# Swaps in a minibinder for acyl carrier protein

The target is acyl carrier protein from Chloroflexota.

Target sequence: MKRADLRRIVADVLEIDPELLQSGTDLTQIETFNSVAVLTLMIELDMQAGVKMLPEEASKLRLYGDIERVVERHGFELSD

Starting binder sequence: MSRSERLEERLERSISRIVNYLRENPEEREKFLEQFIEFALERIANYAEKTEDPERRKQFIEEELTRAKRVIEAIEEVQ

Co-folded model of the target and the binder:
Amino acid sequence: MKRADLRRIVADVLEIDPELLQSGTDLTQIETFNSVAVLTLMIELDMQAGVKMLPEEASKLRLYGDIERVVERHGFELSD
Amino acid sequence: MSRSERLEERLERSISRIVNYLRENPEEREKFLEQFIEFALERIANYAEKTEDPERRKQFIEEELTRAKRVIEAIEEVQ
């Protein structure tokens, strides 16, 4: 899975510029990051990438890097 | 467009994505509803535990509950 594809998926859900997403980006400071957005992200990650994020993983998201770790935990390699 | 109107449009788009997904995956509807309820409650609890300002805590809880209600209603309308 390409890092750029993950960034695009997340940025589209949050409706922000993908350039704003770095591993250290604090998602909780983004106004569009709410429970519905996280649910939408769970759906889009499954549909577009086959990543089935667990609800407990979703509830703990704070940094963009947390999403990267979830993807890797589910057995997907992130490549450039 | 105001901040409130932009957030409302985003919510409607997100709900549409959820509804479309469940129409294509009807067998996942009950599981998805249970996961969403669990997620929404965990998010509220985590925020309330870490937020010291009572006014911000109350506002966050009210906003999350309002969103959750709309999502649940939309999911229940999927046949």
């Amino acid at each position: 899975m390409k890092r750029a594809d993950l960034r695009r998926i997340v940025a589209d859900v949050l409706e922000i510029d993908p350039e704003l997403l770095q591993s250290g980006t604090d998602l909780t400071q983004i106004e569009t990051f709410n429970s519905v957005a996280v649910l939408t992200l769970m759906i889009e990650l499954d549909m577009q990438a086959g990543v089935k994020m667990l609800p407990e993983e979703a509830s703990k998201l704070r940094l963009y890097g947390d999403i990267e770790r979830v993807v890797e935990r589910h057995g997907f390699e992130l490549s450039d | 467009m105001s901040r409130s109107e932009r957030l409302e449009e985003r919510l409607e788009r997100s709900i549409s994505r959820i509804v479309n997904y469940l129409r294509e995956n009807p067998e996942e509807r009950e599981k998805f509803l249970e996961q969403f309820i669990e997620f929404a409650l965990e998010r509220i609890a985590n925020y309330a535990e870490k937020t010291e300002d009572p006014e911000r805590r109350k506002q966050f809880i009210e906003e999350e509950l309002t969103r959750a209600k709309r999502v649940i209603e939309a999911i229940e309308e999927v046949q």

All structures and binding outcomes here are inferred by computation, not measured.

## L11I, I18V and F39Y

Problem: The starting binder is the first template. In its first helix, Leu11 touches target Val36, and Ile18 meets target Leu39 and Ile43. In its second, Phe39 covers target Ser35, Val38, Ala58 and Ser59. What do these conservative swaps do?

Solution: The mutant ranks about the same, so the template stays. Ile11 and Val18 keep their partners and Tyr39 adds target Pro55, suggesting largely equivalent packing.

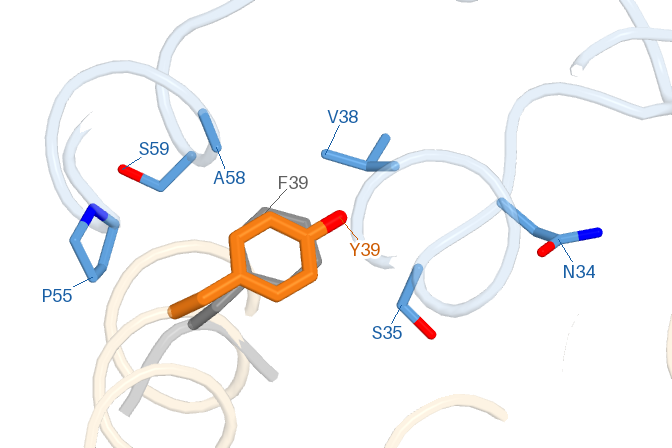
F39Y near target Val38, Pro55 and Ser59, with the old side chain gray, the new one orange and target residues blue. The close-ups each come from a single predicted structure, whose polar contacts are dashed; a bond that most other predictions lack is treated as absent in the text.

## E38F

Problem: Binder Glu38, in helix 2, has no lasting target contact. Does an aromatic ring here matter?

Solution: Predicted affinity rises, and this mutant becomes the template. Phe38 finds no steady partner either, and binder Arg43 loses target Phe33 and Asn34, so the contacts leave the gain unexplained.

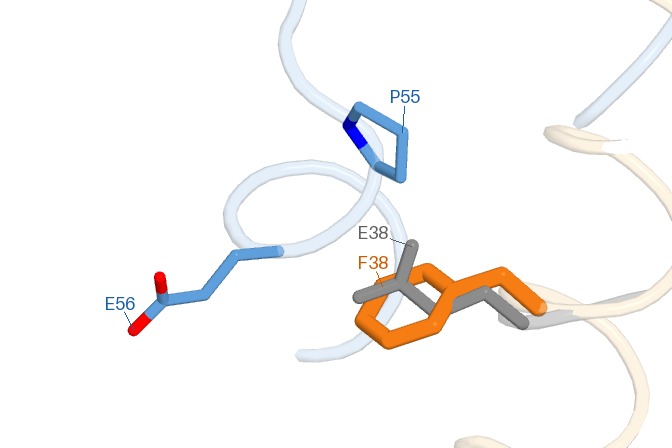
E38F near target Pro55 and Glu56.

## S14F, F36Y and N46H

Problem: Binder Ser14, in helix 1, grazes target Val36 and Thr40. In helix 2, Phe36 touches target Leu39, and Asn46 hydrogen-bonds to target Ser59's backbone. What if all three grow?

Solution: The mutant is less likely to bind, by the model, and is dropped. It cannot be placed reliably on the target. Crowding is plausible, but no single swap can be blamed.

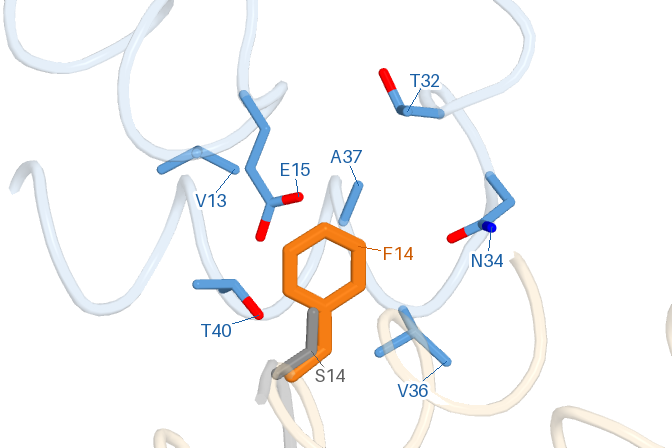
S14F near target Val36, Ala37 and Thr40.

## F39Y

Problem: Binder Phe39 rests against target Ser35, Val38, Ala58 and Ser59. What does adding only a hydroxyl do?

Solution: This mutant ranks lower, with no dependable bound structure, and Phe39 stays. Tyrosine was tolerated earlier alongside Ile11, Val18 and Glu38, so its effect may depend on the rest of the binder.

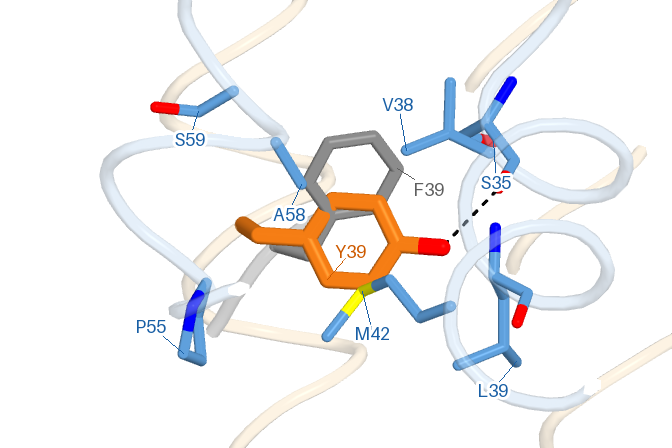
F39Y near target Ser35, Val38 and Ala58.

## S14E

Problem: Binder Ser14 only brushes target Val36 and Thr40. How does a longer, acidic side chain fare?

Solution: Predicted affinity holds steady, and the template is unchanged. Glu14 leans on target Val36, apparently adding little.

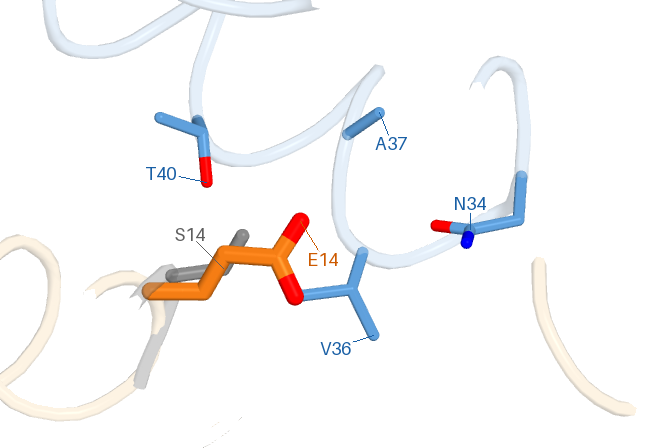
S14E near target Val36 and Thr40.

## F39T

Problem: The ring of binder Phe39 spans target Ser35, Val38, Ala58 and Ser59. What happens with a small threonine?

Solution: The ranking hardly moves, so Phe39 remains. Thr39 keeps target Val38 and Ala58, while binder Arg43 reaches target Val38 and Ser59, and binder Phe38 reaches target Glu56. These neighbors may compensate for the missing ring.

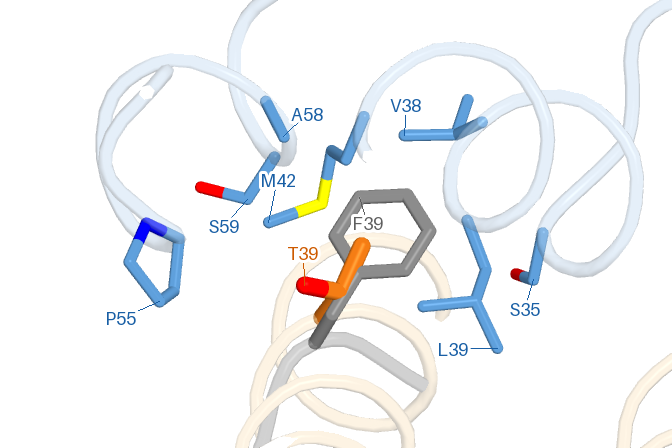
F39T near target Val38, Ala58 and Ser59.

## R17N

Problem: Binder Arg17, in helix 1, forms a salt bridge with target Asp12 and touches target Thr40. What follows a swap to short, neutral asparagine?

Solution: The mutant is a poorer predicted binder and is set aside. Its placement is uncertain, but asparagine probably lacks the reach and charge that suit this acidic patch.

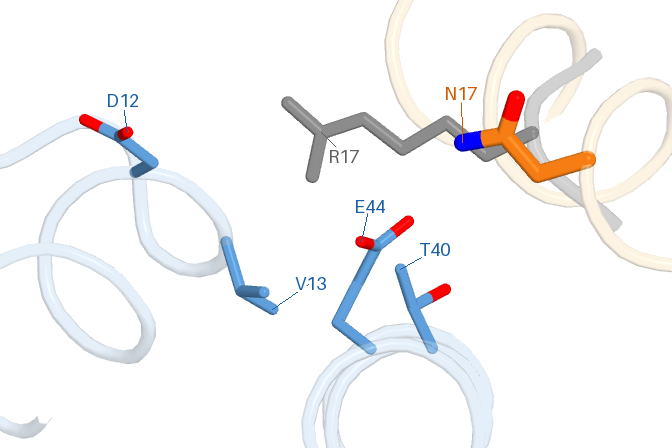
R17N near target Asp12, Thr40 and Glu44.

## F38I

Problem: Binder Phe38 has no consistent target partner. Does a branched aliphatic side chain behave differently?

Solution: The mutant is about as likely to bind, by the model, and Phe38 stays. Ile38 also lacks steady contacts, suggesting that the earlier gain does not require a ring.

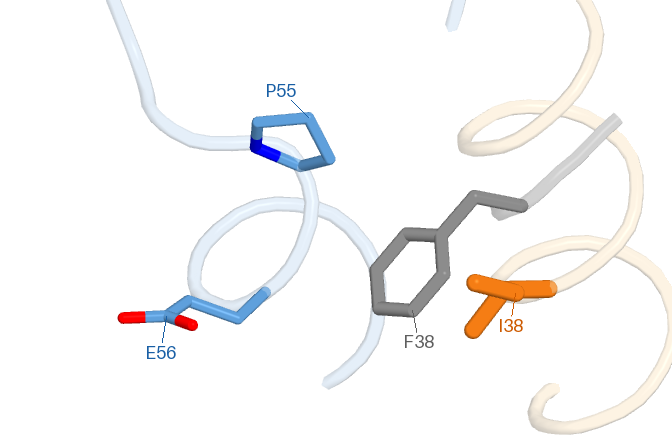
F38I near target Pro55 and Glu56.

## S14K

Problem: Binder Ser14 scarcely reaches target Val36 and Thr40. What about a long, positively charged lysine?

Solution: Predicted affinity is essentially unchanged, so the template keeps serine. Lys14 forms a salt bridge with target Glu15, hydrogen-bonds to target Val13's backbone and lies along target Val13, Val36, Ala37 and Thr40. Binder Arg10 loses its own bond to that backbone, so gains and losses may cancel.

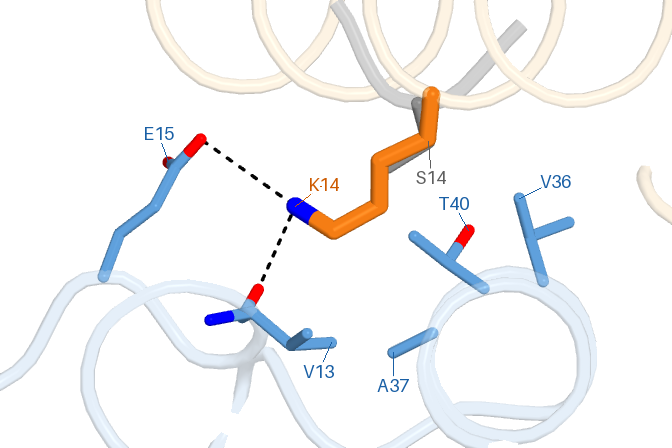
S14K near target Val13, Glu15 and Thr40.

## R10Q

Problem: Binder Arg10, in helix 1, hydrogen-bonds to the backbones of target Val13 and Thr32 and touches target Glu15 and Thr32. How does a shorter, neutral glutamine compare?

Solution: Predicted affinity rises sharply, making this the template. Gln10 keeps those contacts and adds a hydrogen bond to target Asn34. Binder Leu7 now meets target Thr32, and binder Arg17 pairs with target Glu44. An amide both donates and accepts hydrogen bonds, which probably suits this polar site.

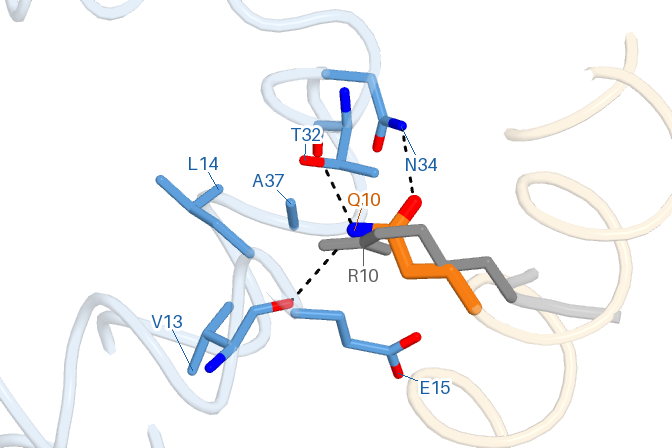
R10Q near target Val13, Thr32 and Asn34.

## F32V

Problem: Binder Phe32, in helix 2, sits against target Leu39 and Ile43. What does a smaller hydrophobic residue do?

Solution: The mutant ranks higher and is carried forward. Val32 retains only target Leu39, while binder Phe38 gains target Glu56. Less bulk may let helix 2 settle more comfortably.

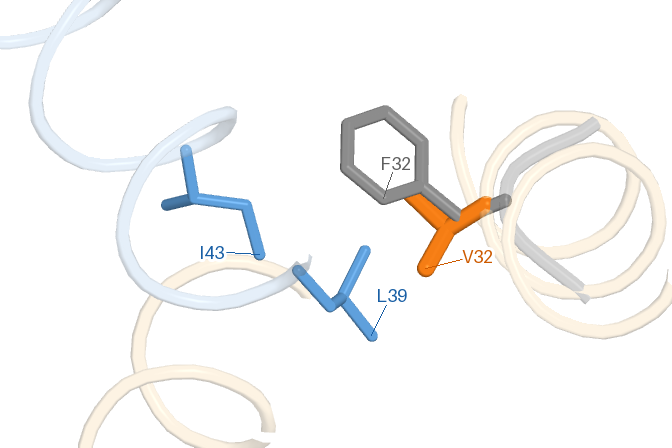
F32V near target Leu39 and Ile43.

## E34G, F39L and R43A

Problem: In binder helix 2, Glu34 has no steady target contact, while Phe39 now touches target Ser35, Val38, Leu39, Met42, Pro55, Ala58 and Ser59. Binder Arg43 meets target Asn34 and Ser59 and hydrogen-bonds to target Ser35. What if all three shrink?

Solution: The mutant ranks level with the template, which stays. Binder Leu39 holds target Val38, Leu39, Ala58 and Ser59, but Gly34 and Ala43 have no lasting partners. New packing by binder Phe38 and Arg67 may offset hydrogen bonds lost at binder positions 42, 43 and 64.

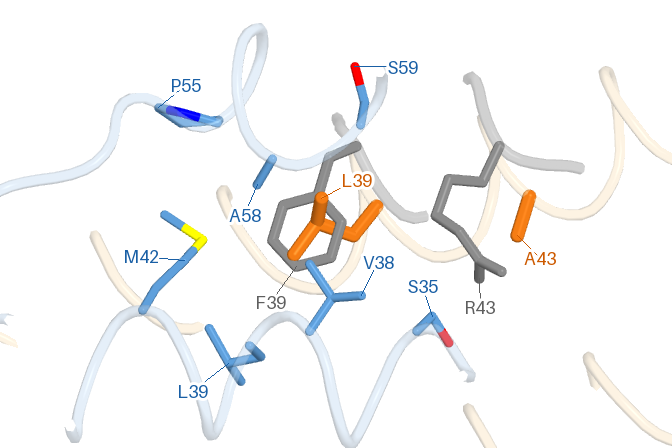
F39L and R43A near target Ser35, Val38 and Ser59.

## Q35I

Problem: Binder Gln35, in helix 2, lies against target Pro55. How does nonpolar isoleucine fare?

Solution: Predicted affinity falls, so Gln35 is kept. Ile35 adds target Met42, but binder Phe38 loses target Glu56, and binder Glu42 loses its hydrogen bond and packing with target Ser59. The branched side chain may nudge the helix away from those partners.

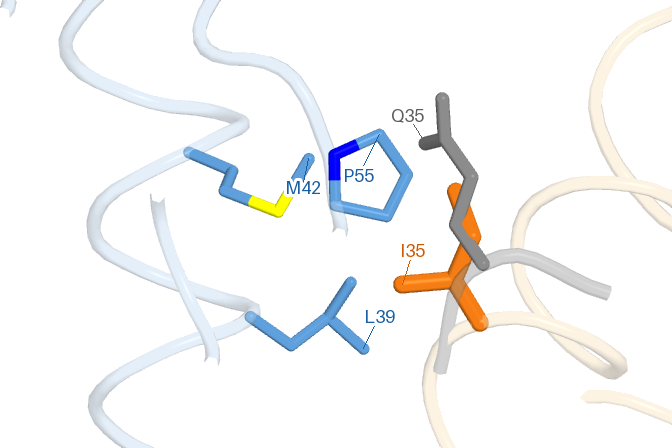
Q35I near target Met42 and Pro55.

## L11V

Problem: Binder Leu11 presses against target Val36. Does removing one carbon matter?

Solution: The mutant is a far poorer predicted binder and is discarded. Val11 only skims target Asn34 and Val36, and binder Phe36 also loses target Val36. Since isoleucine kept the contact in an earlier mutant, shorter reach is a likelier cause than branching.

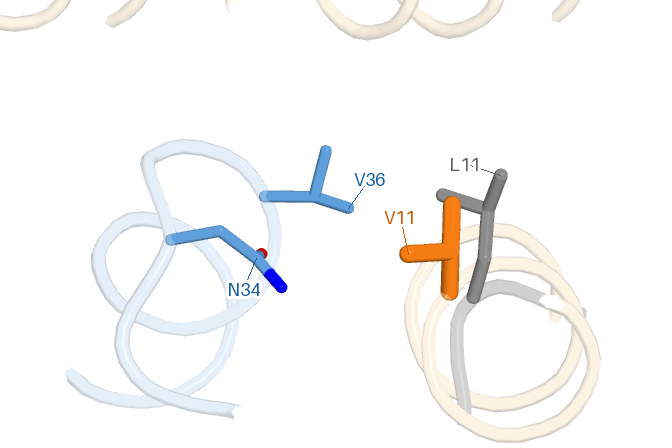
L11V near target Asn34 and Val36.

## F36M, F39L and R43A

Problem: Binder Phe36 touches target Ser35, Val36 and Leu39, and binder Phe39 covers the patch around target Val38 and Ala58. Binder Arg43 contacts target Asn34, Ser35 and Ser59. What do these swaps do together?

Solution: This mutant is more likely to bind, by the model, and becomes the template. Met36 keeps the same partners, binder Leu39 holds target Val38, Leu39, Ala58 and Ser59, and Ala43 grazes target Ser35. Binder Asn46 bonds to target Ser59's backbone, although binder Arg17 loses its salt bridges and Gln10 its bond to target Asn34.

The earlier mutant with F39L and R43A carried E34G instead of F36M. Flexible methionine may fit better, or glycine may have masked a gain by weakening the helix; neither effect is isolated.

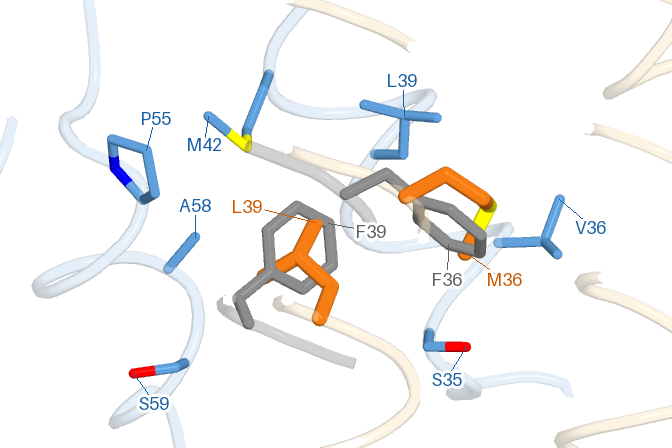
F39L and F36M near target Val36, Leu39 and Ala58.

## I18F

Problem: Binder Ile18 meets target Leu39 and Ile43. What does a bulkier phenylalanine do?

Solution: Predicted affinity stays about level, and the template stands. Phe18 adds target Val36 and Thr40, but binder Val32 loses target Leu39, suggesting that packing is mostly redistributed.

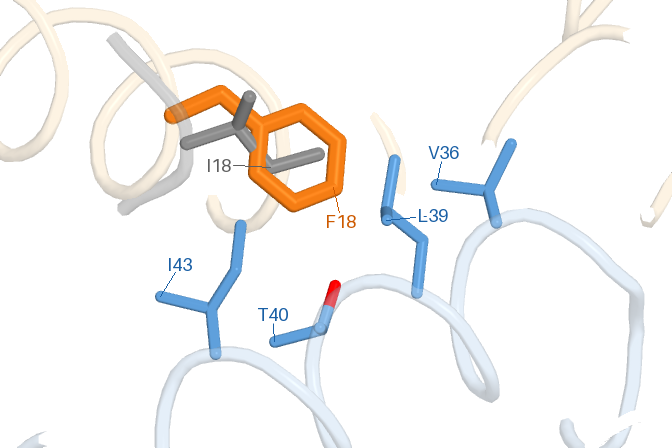
I18F near target Val36, Leu39, Thr40 and Ile43.

## The resulting design

The best design carries R10Q, F32V, F36M, E38F, F39L and R43A. It ranks far higher than the start, with a confidently predicted interface.

Final sequence: MSRSERLEEQLERSISRIVNYLRENPEEREKVLEQMIFLALEAIANYAEKTEDPERRKQFIEEELTRAKRVIEAIEEVQ

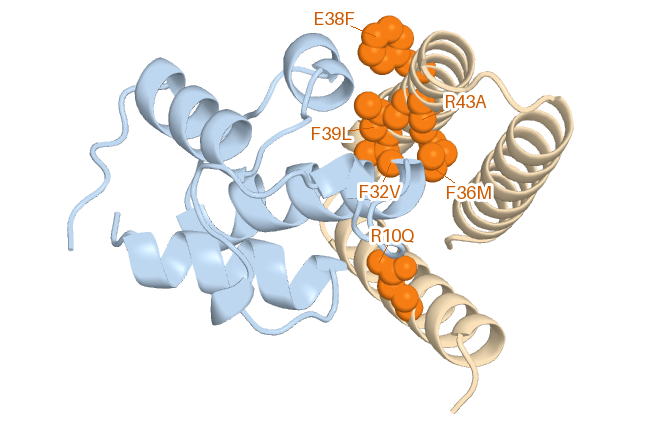
The final complex, with the target pale blue, the binder pale orange and side chains that differ from the start as orange spheres.

## What this target wants

The predictions favor nonpolar cover for target Val36, Val38, Leu39 and Ile43, supplied by binder Leu11, Ile18, Val32, Met36 and Leu39. Reach appears crucial at binder position 11, position 32 prefers valine to phenylalanine, and positions 18 and 39 accept several sizes. Position 38 favors a hydrophobic residue over glutamate.

Around this core, the model favors binder Gln10 bonding to the backbones of target Val13 and Thr32, a long Arg17 near target Asp12 and Glu44, and Gln35 against target Pro55. Extra contacts from charged residues at binder position 14 bring no predicted gain. The predictions argue against shortening binder Leu11 or Arg17, placing isoleucine at 35 or combining S14F, F36Y and N46H, and they make tyrosine at 39 a risk.